A binder for this target, a DUF1398 domain-containing protein from a Chitinophagaceae bacterium, faced a surface of mixed chemistry. Aromatic and aliphatic side chains lay among acids, bases and polar loops. Covering the oily parts of such a surface can pay, but any polar group stripped of water needs a new partner.

The target sequence, possibly one domain of the protein: MQKLTSQQVREAEIRSSGQPFASYIKNLHQLGVDRYEVSLANGERKFTYSINQELVIPGNSTVRRHCSDVFELSAVAAAIARNKEGLTDYGKFLDEIAHAGVHTYTADVAGKQVIYNGKKVSEVYAEPIPSMDNE

The starting design, a 64-residue minibinder: MPFPLTKVDREKMRKIADYGLDNGYSEELILKVLEVAMGGSIPESLIRAVYEEVREERRRRRRQ

This is the structural model for those sequences.
Amino acid sequence: MQKLTSQQVREAEIRSSGQPFASYIKNLHQLGVDRYEVSLANGERKFTYSINQELVIPGNSTVRRHCSDVFELSAVAAAIARNKEGLTDYGKFLDEIAHAGVHTYTADVAGKQVIYNGKKVSEVYAEPIPSMDNE
Amino acid sequence: MPFPLTKVDREKMRKIADYGLDNGYSEELILKVLEVAMGGSIPESLIRAVYEEVREERRRRRRQ
Repeated sequence: MQKLTSQQVREAEIRSSGQPFASYIKNLHQLGVDRYEVSLANGERKFTYSINQELVIPGNSTVRRHCSDVFELSAVAAAIARNKEGLTDYGKFLDEIAHAGVHTYTADVAGKQVIYNGKKVSEVYAEPIPSMDNE
Repeated sequence: MPFPLTKVDREKMRKIADYGLDNGYSEELILKVLEVAMGGSIPESLIRAVYEEVREERRRRRRQ
């Protein structure tokens, strides 16, 4: 019986430091991760692996982020674009999408996409994970 | 990007670590300042990795 550990995730993060996001996704895939979800309010990360097993890693902050109940798809897309252009750091990026109504995002490791979720089931924005050839 | 160690994040953290080391701040204080400055959004393991990278670069500069 194999269990994913927080140390394995930390090692994958460190190996991916300074590399494209696709490198982190590849490292997680090699660990058997199917997807992970991030809560914008508190930074909690939930990794799903081996069908329905979960590893939960708490956020490392006492700061709580407010997530708007109004989902504005164009504002979400704009925040992602600004971050891709290097105009925002990760914390600012998260602030912007939370203000635009995102409550969680899911990195679909197998499907190579990121799904940004609002409060309601219908409030979804998905983007493919860029490859090195598309950068 | 849904990954917290982009070029922008790295440069901000490196500047903070350099400043703290220049002013004689302890490792513990510098790591705490980094956590706060990044809004608590970056995993501690990545924060420490960047700090150690800056420490090692400064050691190499002193030897050169």

All structures and binding effects described here were predicted by a model, and none was measured in an experiment. The starting design had no reliable placement on the target and served as the first lead. Each candidate added mutations to the current lead and was compared with it.

## Candidate 1: P4N

P4N had a negative predicted effect. Asparagine is more polar and flexible than the proline it replaced in the binder's N-terminal loop, but neither version docked convincingly, so no contact could explain the loss.

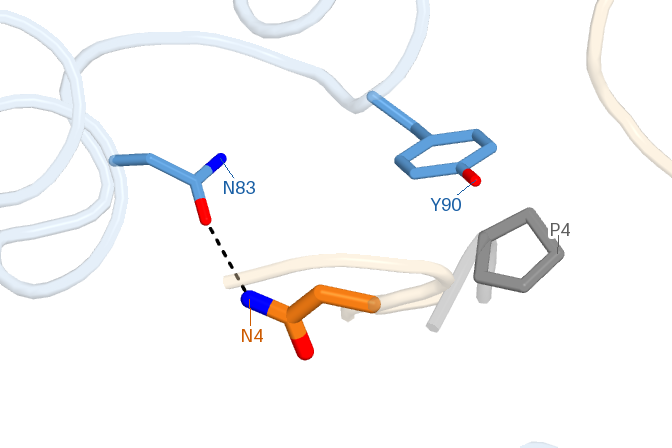
P4N near target Asn83 and Tyr90, with the old side chain in gray, the new one in orange and target residues in blue. Throughout, dashed lines are the polar contacts of just the one model drawn; a bond that most other predictions lack is treated as absent in the text.

## Candidate 2: M1W

With M1W, predicted binding was essentially unchanged. A large, rigid ring replaced the flexible methionine at the binder's tip, and the placement remained uncertain.

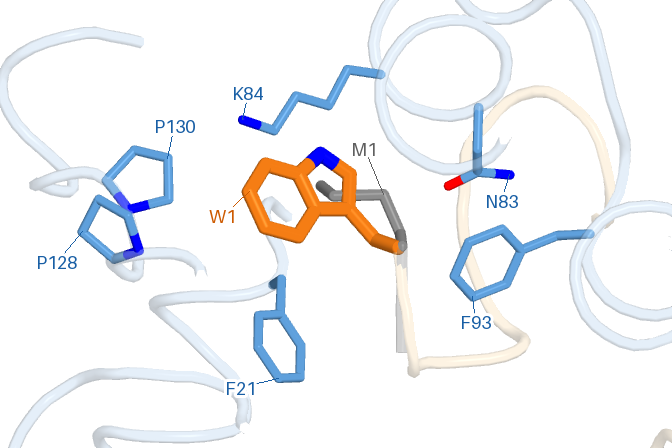
M1W with target residues including Phe21, Phe93 and Pro130.

## Candidate 3: F3G

F3G was about neutral in its predicted effect, although it removed an entire aromatic side chain from the same loop. Without a trustworthy pose, this said little about what the position could offer.

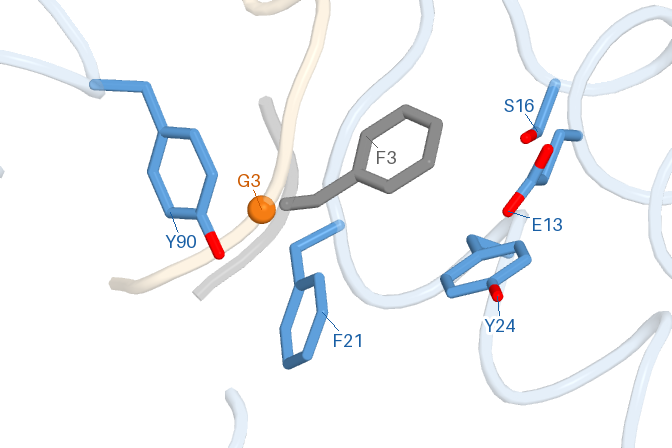
F3G with target residues including Ser16, Phe21 and Tyr24.

## Candidate 4: D9E

Predicted binding was weaker with D9E. The mutation kept the negative charge in the binder's first helix and added one methylene group. Charge alone evidently did not define this position, though no dependable pose showed why.

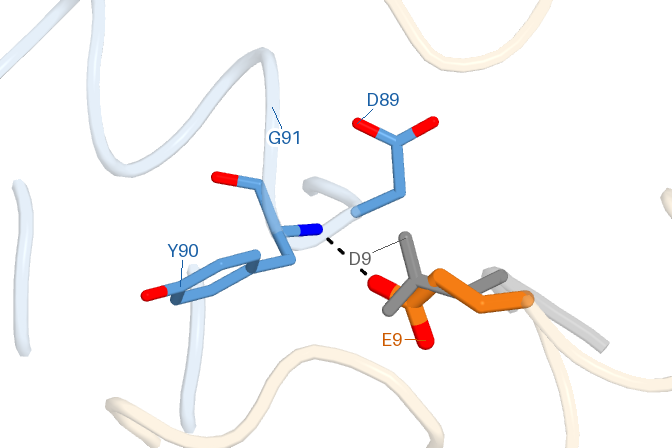
D9E beside target Asp89, Tyr90 and Gly91.

## Candidate 5: D9P

D9P also had a negative predicted effect. Proline lacks a backbone NH and can disturb a helix, which was one possible cause, but the binder still had no settled position to examine.

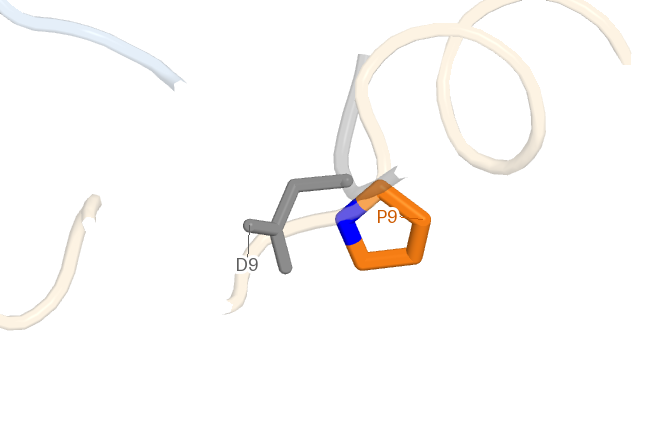
D9P, with the old binder laid onto the new pose and no target residue close enough to draw.

## Candidate 6: K12E+E35P

K12E+E35P weakened predicted binding. It reversed a charge in the binder's first helix and put proline into the second. The docking stayed unresolved, and either mutation could have been responsible.

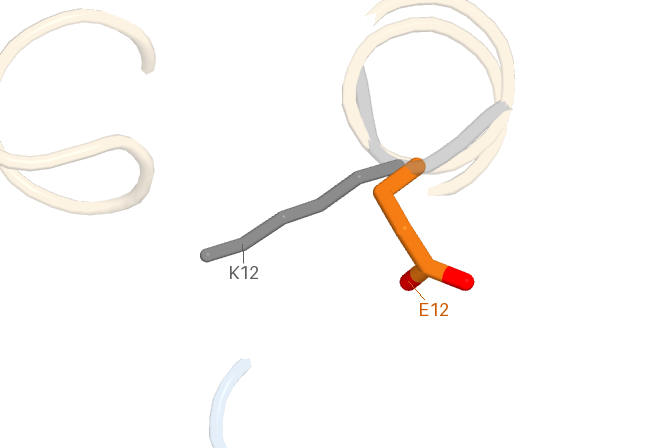
K12E, with the old binder laid onto the new pose and no target residue within drawing range.

## Candidate 7: P2V

The predicted effect of P2V was negative. Valine kept this binder loop position nonpolar but released the backbone constraint of proline. That may have mattered, although there were no reliable contacts to check.

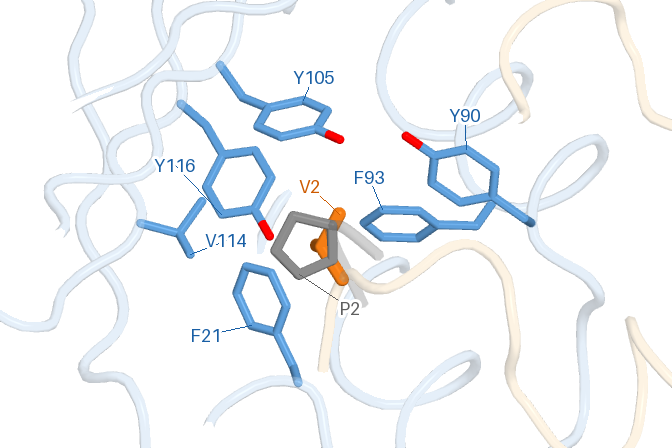
P2V among target residues including Phe21, Tyr105 and Val114.

## Candidate 8: D9L

D9L gave weaker predicted binding, again without a credible pose. Leucine generally suits helices, so helix disruption could hardly explain every loss at binder position 9. Something particular to the short, acidic aspartate seemed preferred, and the starting design remained the current lead.

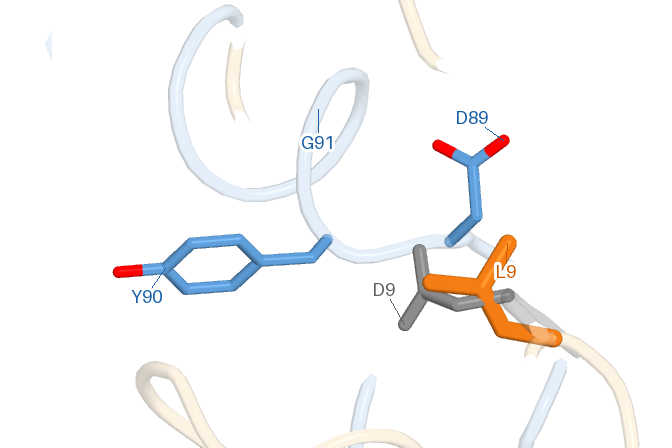
D9L next to target Asp89, Tyr90 and Gly91.

## Candidate 9: F3W+L21F

F3W+L21F made predicted binding stronger, and the pair was carried forward. A defined interface appeared where there had been none. Binder Trp3, in the N-terminal loop, rested against target Ser16, Phe21 and Tyr24 and hydrogen-bonded to the backbone of target Gln19.

Tryptophan suits such a spot because it combines a broad aromatic face with an NH donor, which phenylalanine lacks. The binder's new Phe21, in the first helix, made no lasting contact with the target. Trp3 was thus the more visible contributor, but the mutations were never tested apart, and an indirect effect of L21F remained possible.

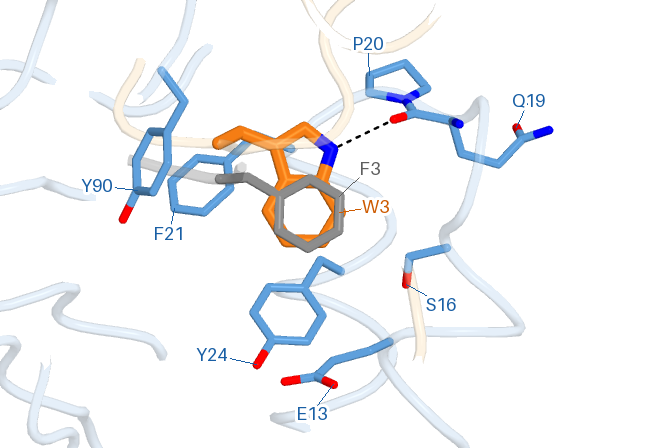
F3W with target residues including Ser16, Gln19, Phe21 and Tyr24.

## Candidate 10: S45A

For S45A, the predicted effect was negative. Ser45, in the binder's third helix, had lain against target Arg10 and Ile14 and formed a hydrogen bond with target Glu13. Alanine preserved the packing but lost the bond. Since the two residues differ only by a hydroxyl, that polar link was the likely source of serine's advantage.

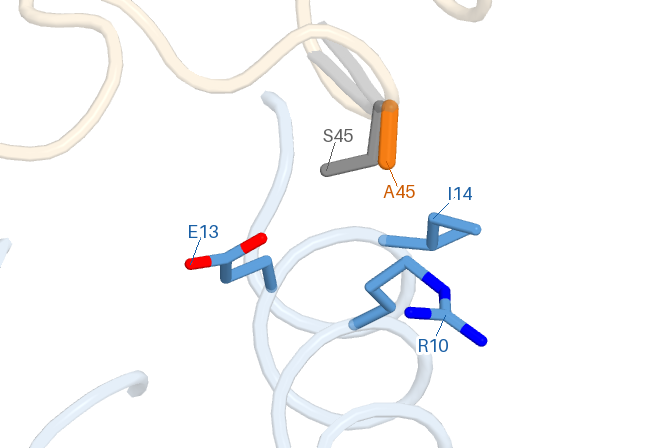
S45A facing target Arg10, Glu13 and Ile14.

## Candidate 11: S41D

Predicted binding became far stronger with S41D, and this candidate became the current lead. Ser41, in the loop before the binder's third helix, had hydrogen-bonded to target Arg65 and touched target Tyr90. Aspartate formed a salt bridge with Arg65, kept the Tyr90 contact and also reached target Leu94.

A carboxylate complements arginine in both charge and hydrogen-bonding geometry, so upgrading a neutral bond to an ion pair probably drove the gain. It came even though binder Glu35 lost its packing against target Asn60.

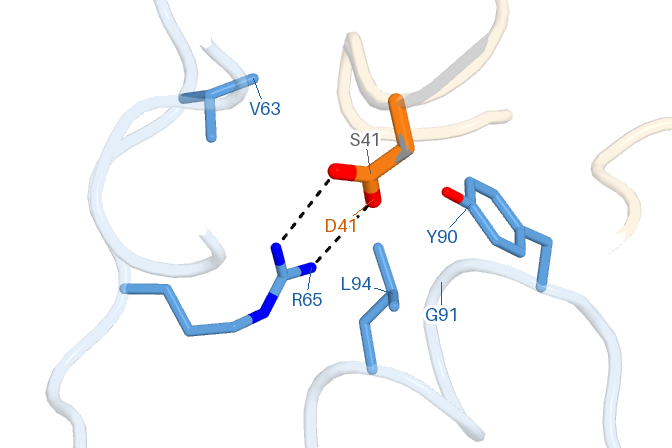
S41D with target residues including Arg65, Tyr90 and Leu94.

## Candidate 12: M1F+L46V

M1F+L46V had a strongly negative predicted effect. Binder Met1 had nestled among target Phe21, Val114, Glu127, Ile129 and Pro130, whereas phenylalanine retained only Phe21. In the binder's third helix, Leu46 had covered target Glu13 and Ser17, and the shorter valine reached only Glu13. Binder Trp3 also lost its hydrogen bond to target Gln19.

Methionine can bend to fit an irregular hollow in ways a rigid ring cannot. Still, both positions gave up packing, so the loss could not be assigned to either.

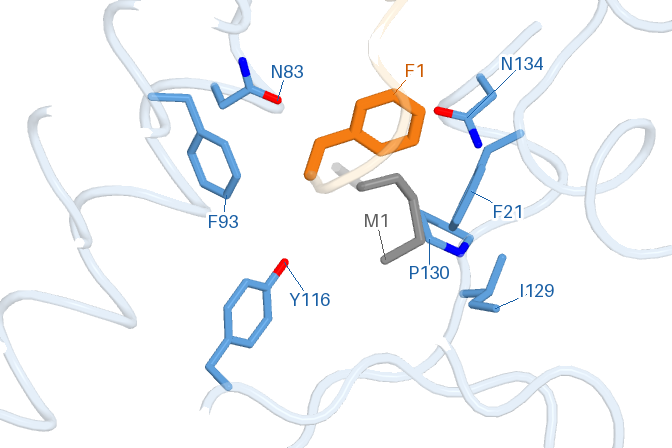
M1F near target residues including Phe21, Ile129 and Pro130.

## Candidate 13: D9T+K12L

D9T+K12L left predicted binding far weaker. Binder Asp9 had packed against target Asp89 and Tyr90 and hydrogen-bonded to the Tyr90 backbone, despite the like charge of Asp89. Threonine merely grazed Asp89. Binder Lys12 had formed a salt bridge with that same acid, while leucine found no steady partner.

Binder Val8 also came away from target Gly86 and Asp89, and binder Asp41 from target Leu94. New contacts elsewhere, including a backbone hydrogen bond between binder Leu5 and target Gly18, did not compensate. The first helix seemed to have lost its polar hold, so removing an apparent charge clash brought no net benefit.

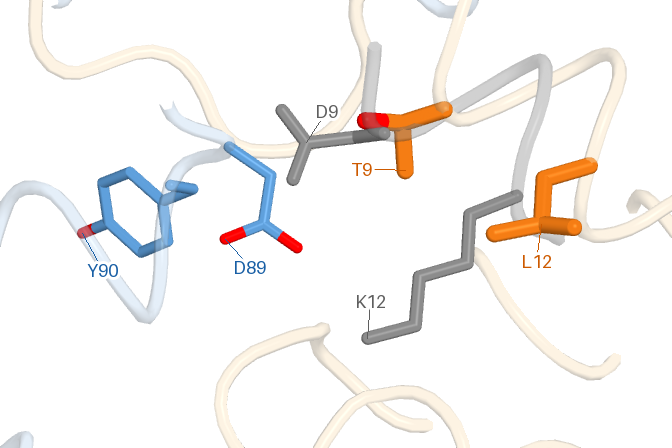
D9T+K12L opposite target Asp89 and Tyr90.

## Candidate 14: R48E

The predicted effect of R48E was positive, and the mutation joined the current lead. Neither arginine nor glutamate at this position in the binder's third helix touched the target consistently, so direct contacts did not explain the gain. Target Arg10 was nearby, however, and electrostatic forces act at a distance. The charge reversal may have turned repulsion into attraction.

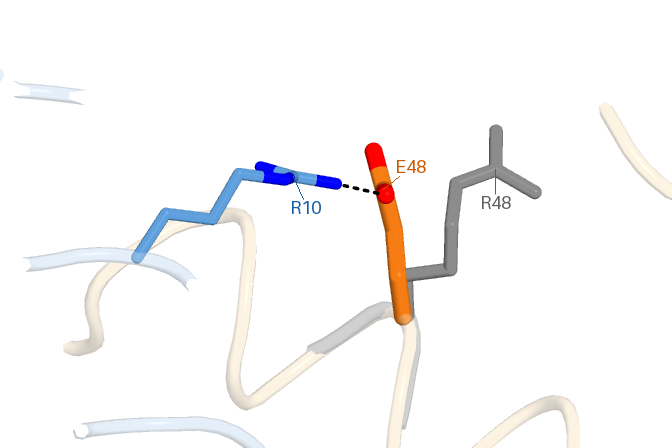
R48E in the vicinity of target Arg10.

## Candidate 15: W3M+P4K

With W3M+P4K, predicted binding was much weaker. Methionine lost the contacts that binder Trp3 had made with target Ser16, Gln19, Phe21 and Tyr24, and only brushed target Tyr90 and Tyr105. Binder Pro4 had rested on Tyr90, but lysine held no regular contact.

Binder Met1 also slipped from target Phe21, Val114 and Ile129. This suggested that the loop bound as a unit, with an aromatic anchor and a stiff proline helping to position their neighbor. The share of each mutation was unknown.

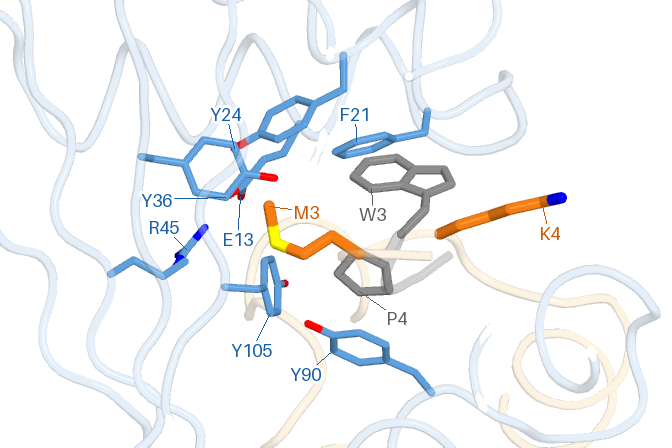
W3M+P4K with target residues including Phe21, Tyr24, Tyr90 and Tyr105.

## Candidate 16: G39S+L46I

G39S+L46I produced a large negative predicted effect. Gly39, in a binder loop, had lightly touched target Thr62 and Val63, and serine skimmed only Val63. Isoleucine at binder position 46 kept target Glu13 but lost Ser17, as valine had. Binder Met1 gained a backbone hydrogen bond to target Asn83 but left target Val114 and Ile129, and binder Pro43 left target Arg45.

Valine and isoleucine both branch next to the backbone, which may suit this spot less well than leucine's shape. Glycine may also have allowed a turn that serine resisted. Neither explanation was tested alone.

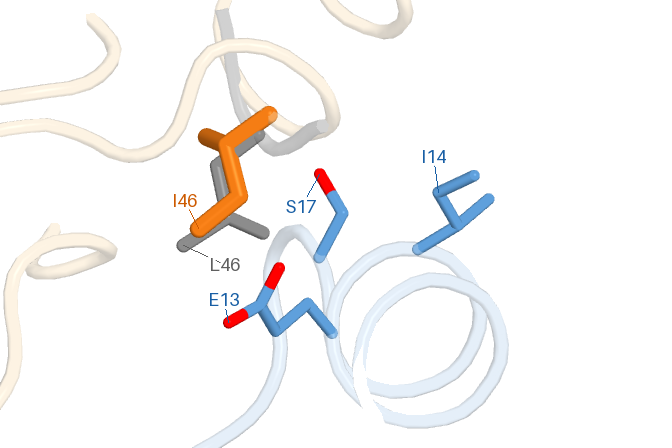
L46I beside target Glu13, Ile14 and Ser17.

## Candidate 17: L5D

L5D strengthened predicted binding and was kept. Leu5, in the binder's N-terminal loop, had leaned on target Ser17. Aspartate exchanged that contact for a hydrogen bond to the backbone of target Gly18. This small, polar target loop offers little oily surface, so a short hydrogen-bond acceptor probably matched it better than leucine.

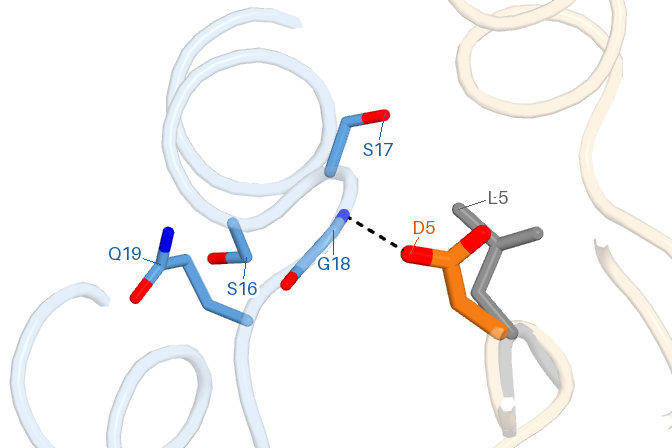
L5D alongside target Ser16, Ser17, Gly18 and Gln19.

## What the predictions favored

Candidate 17 was the best design overall, combining F3W+L5D+L21F+S41D+R48E. Its predicted binding was far stronger than that of the start, and its interface was modelled with confidence.

The final sequence: MPWPDTKVDREKMRKIADYGFDNGYSEELILKVLEVAMGGDIPESLIEAVYEEVREERRRRRRQ

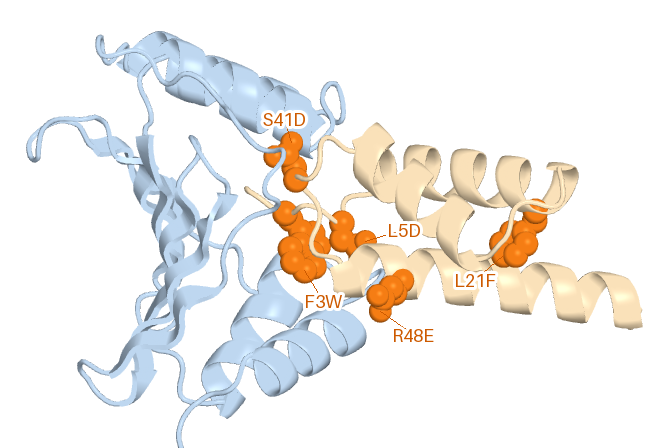
The whole final complex, with the target in pale blue, the binder in pale orange and side chains that differ from the start as orange spheres.

The predictions favored a closely fitted N-terminal loop over the target's aromatic patch. Flexible binder Met1 lay against target Phe21, Val114 and Ile129, binder Pro2 and Pro4 met target Tyr105 and Tyr90, respectively, and binder Trp3 supplied both a large ring and a bond to the target's Gln19 backbone.

Around that patch, they favored matched polar groups. On the binder, this meant an acid at position 41 for target Arg65, the largest single predicted gain, and an acid at 48, which formed a salt bridge with target Arg10 in the final model. It also meant aspartates at 5 and 9 for the backbones of target Gly18 and Tyr90, lysine at 12 for target Asp89, and a hydroxyl at 45 for target Glu13, with Leu46 packing alongside.

The predictions disfavored replacing binder Asp9, loosening the N-terminal prolines and removing the Ser45 hydroxyl. With less certainty, because these mutations came in pairs, they also argued against phenylalanine at binder position 1, methionine at 3, loss of Lys12 or Gly39, and valine or isoleucine at 46.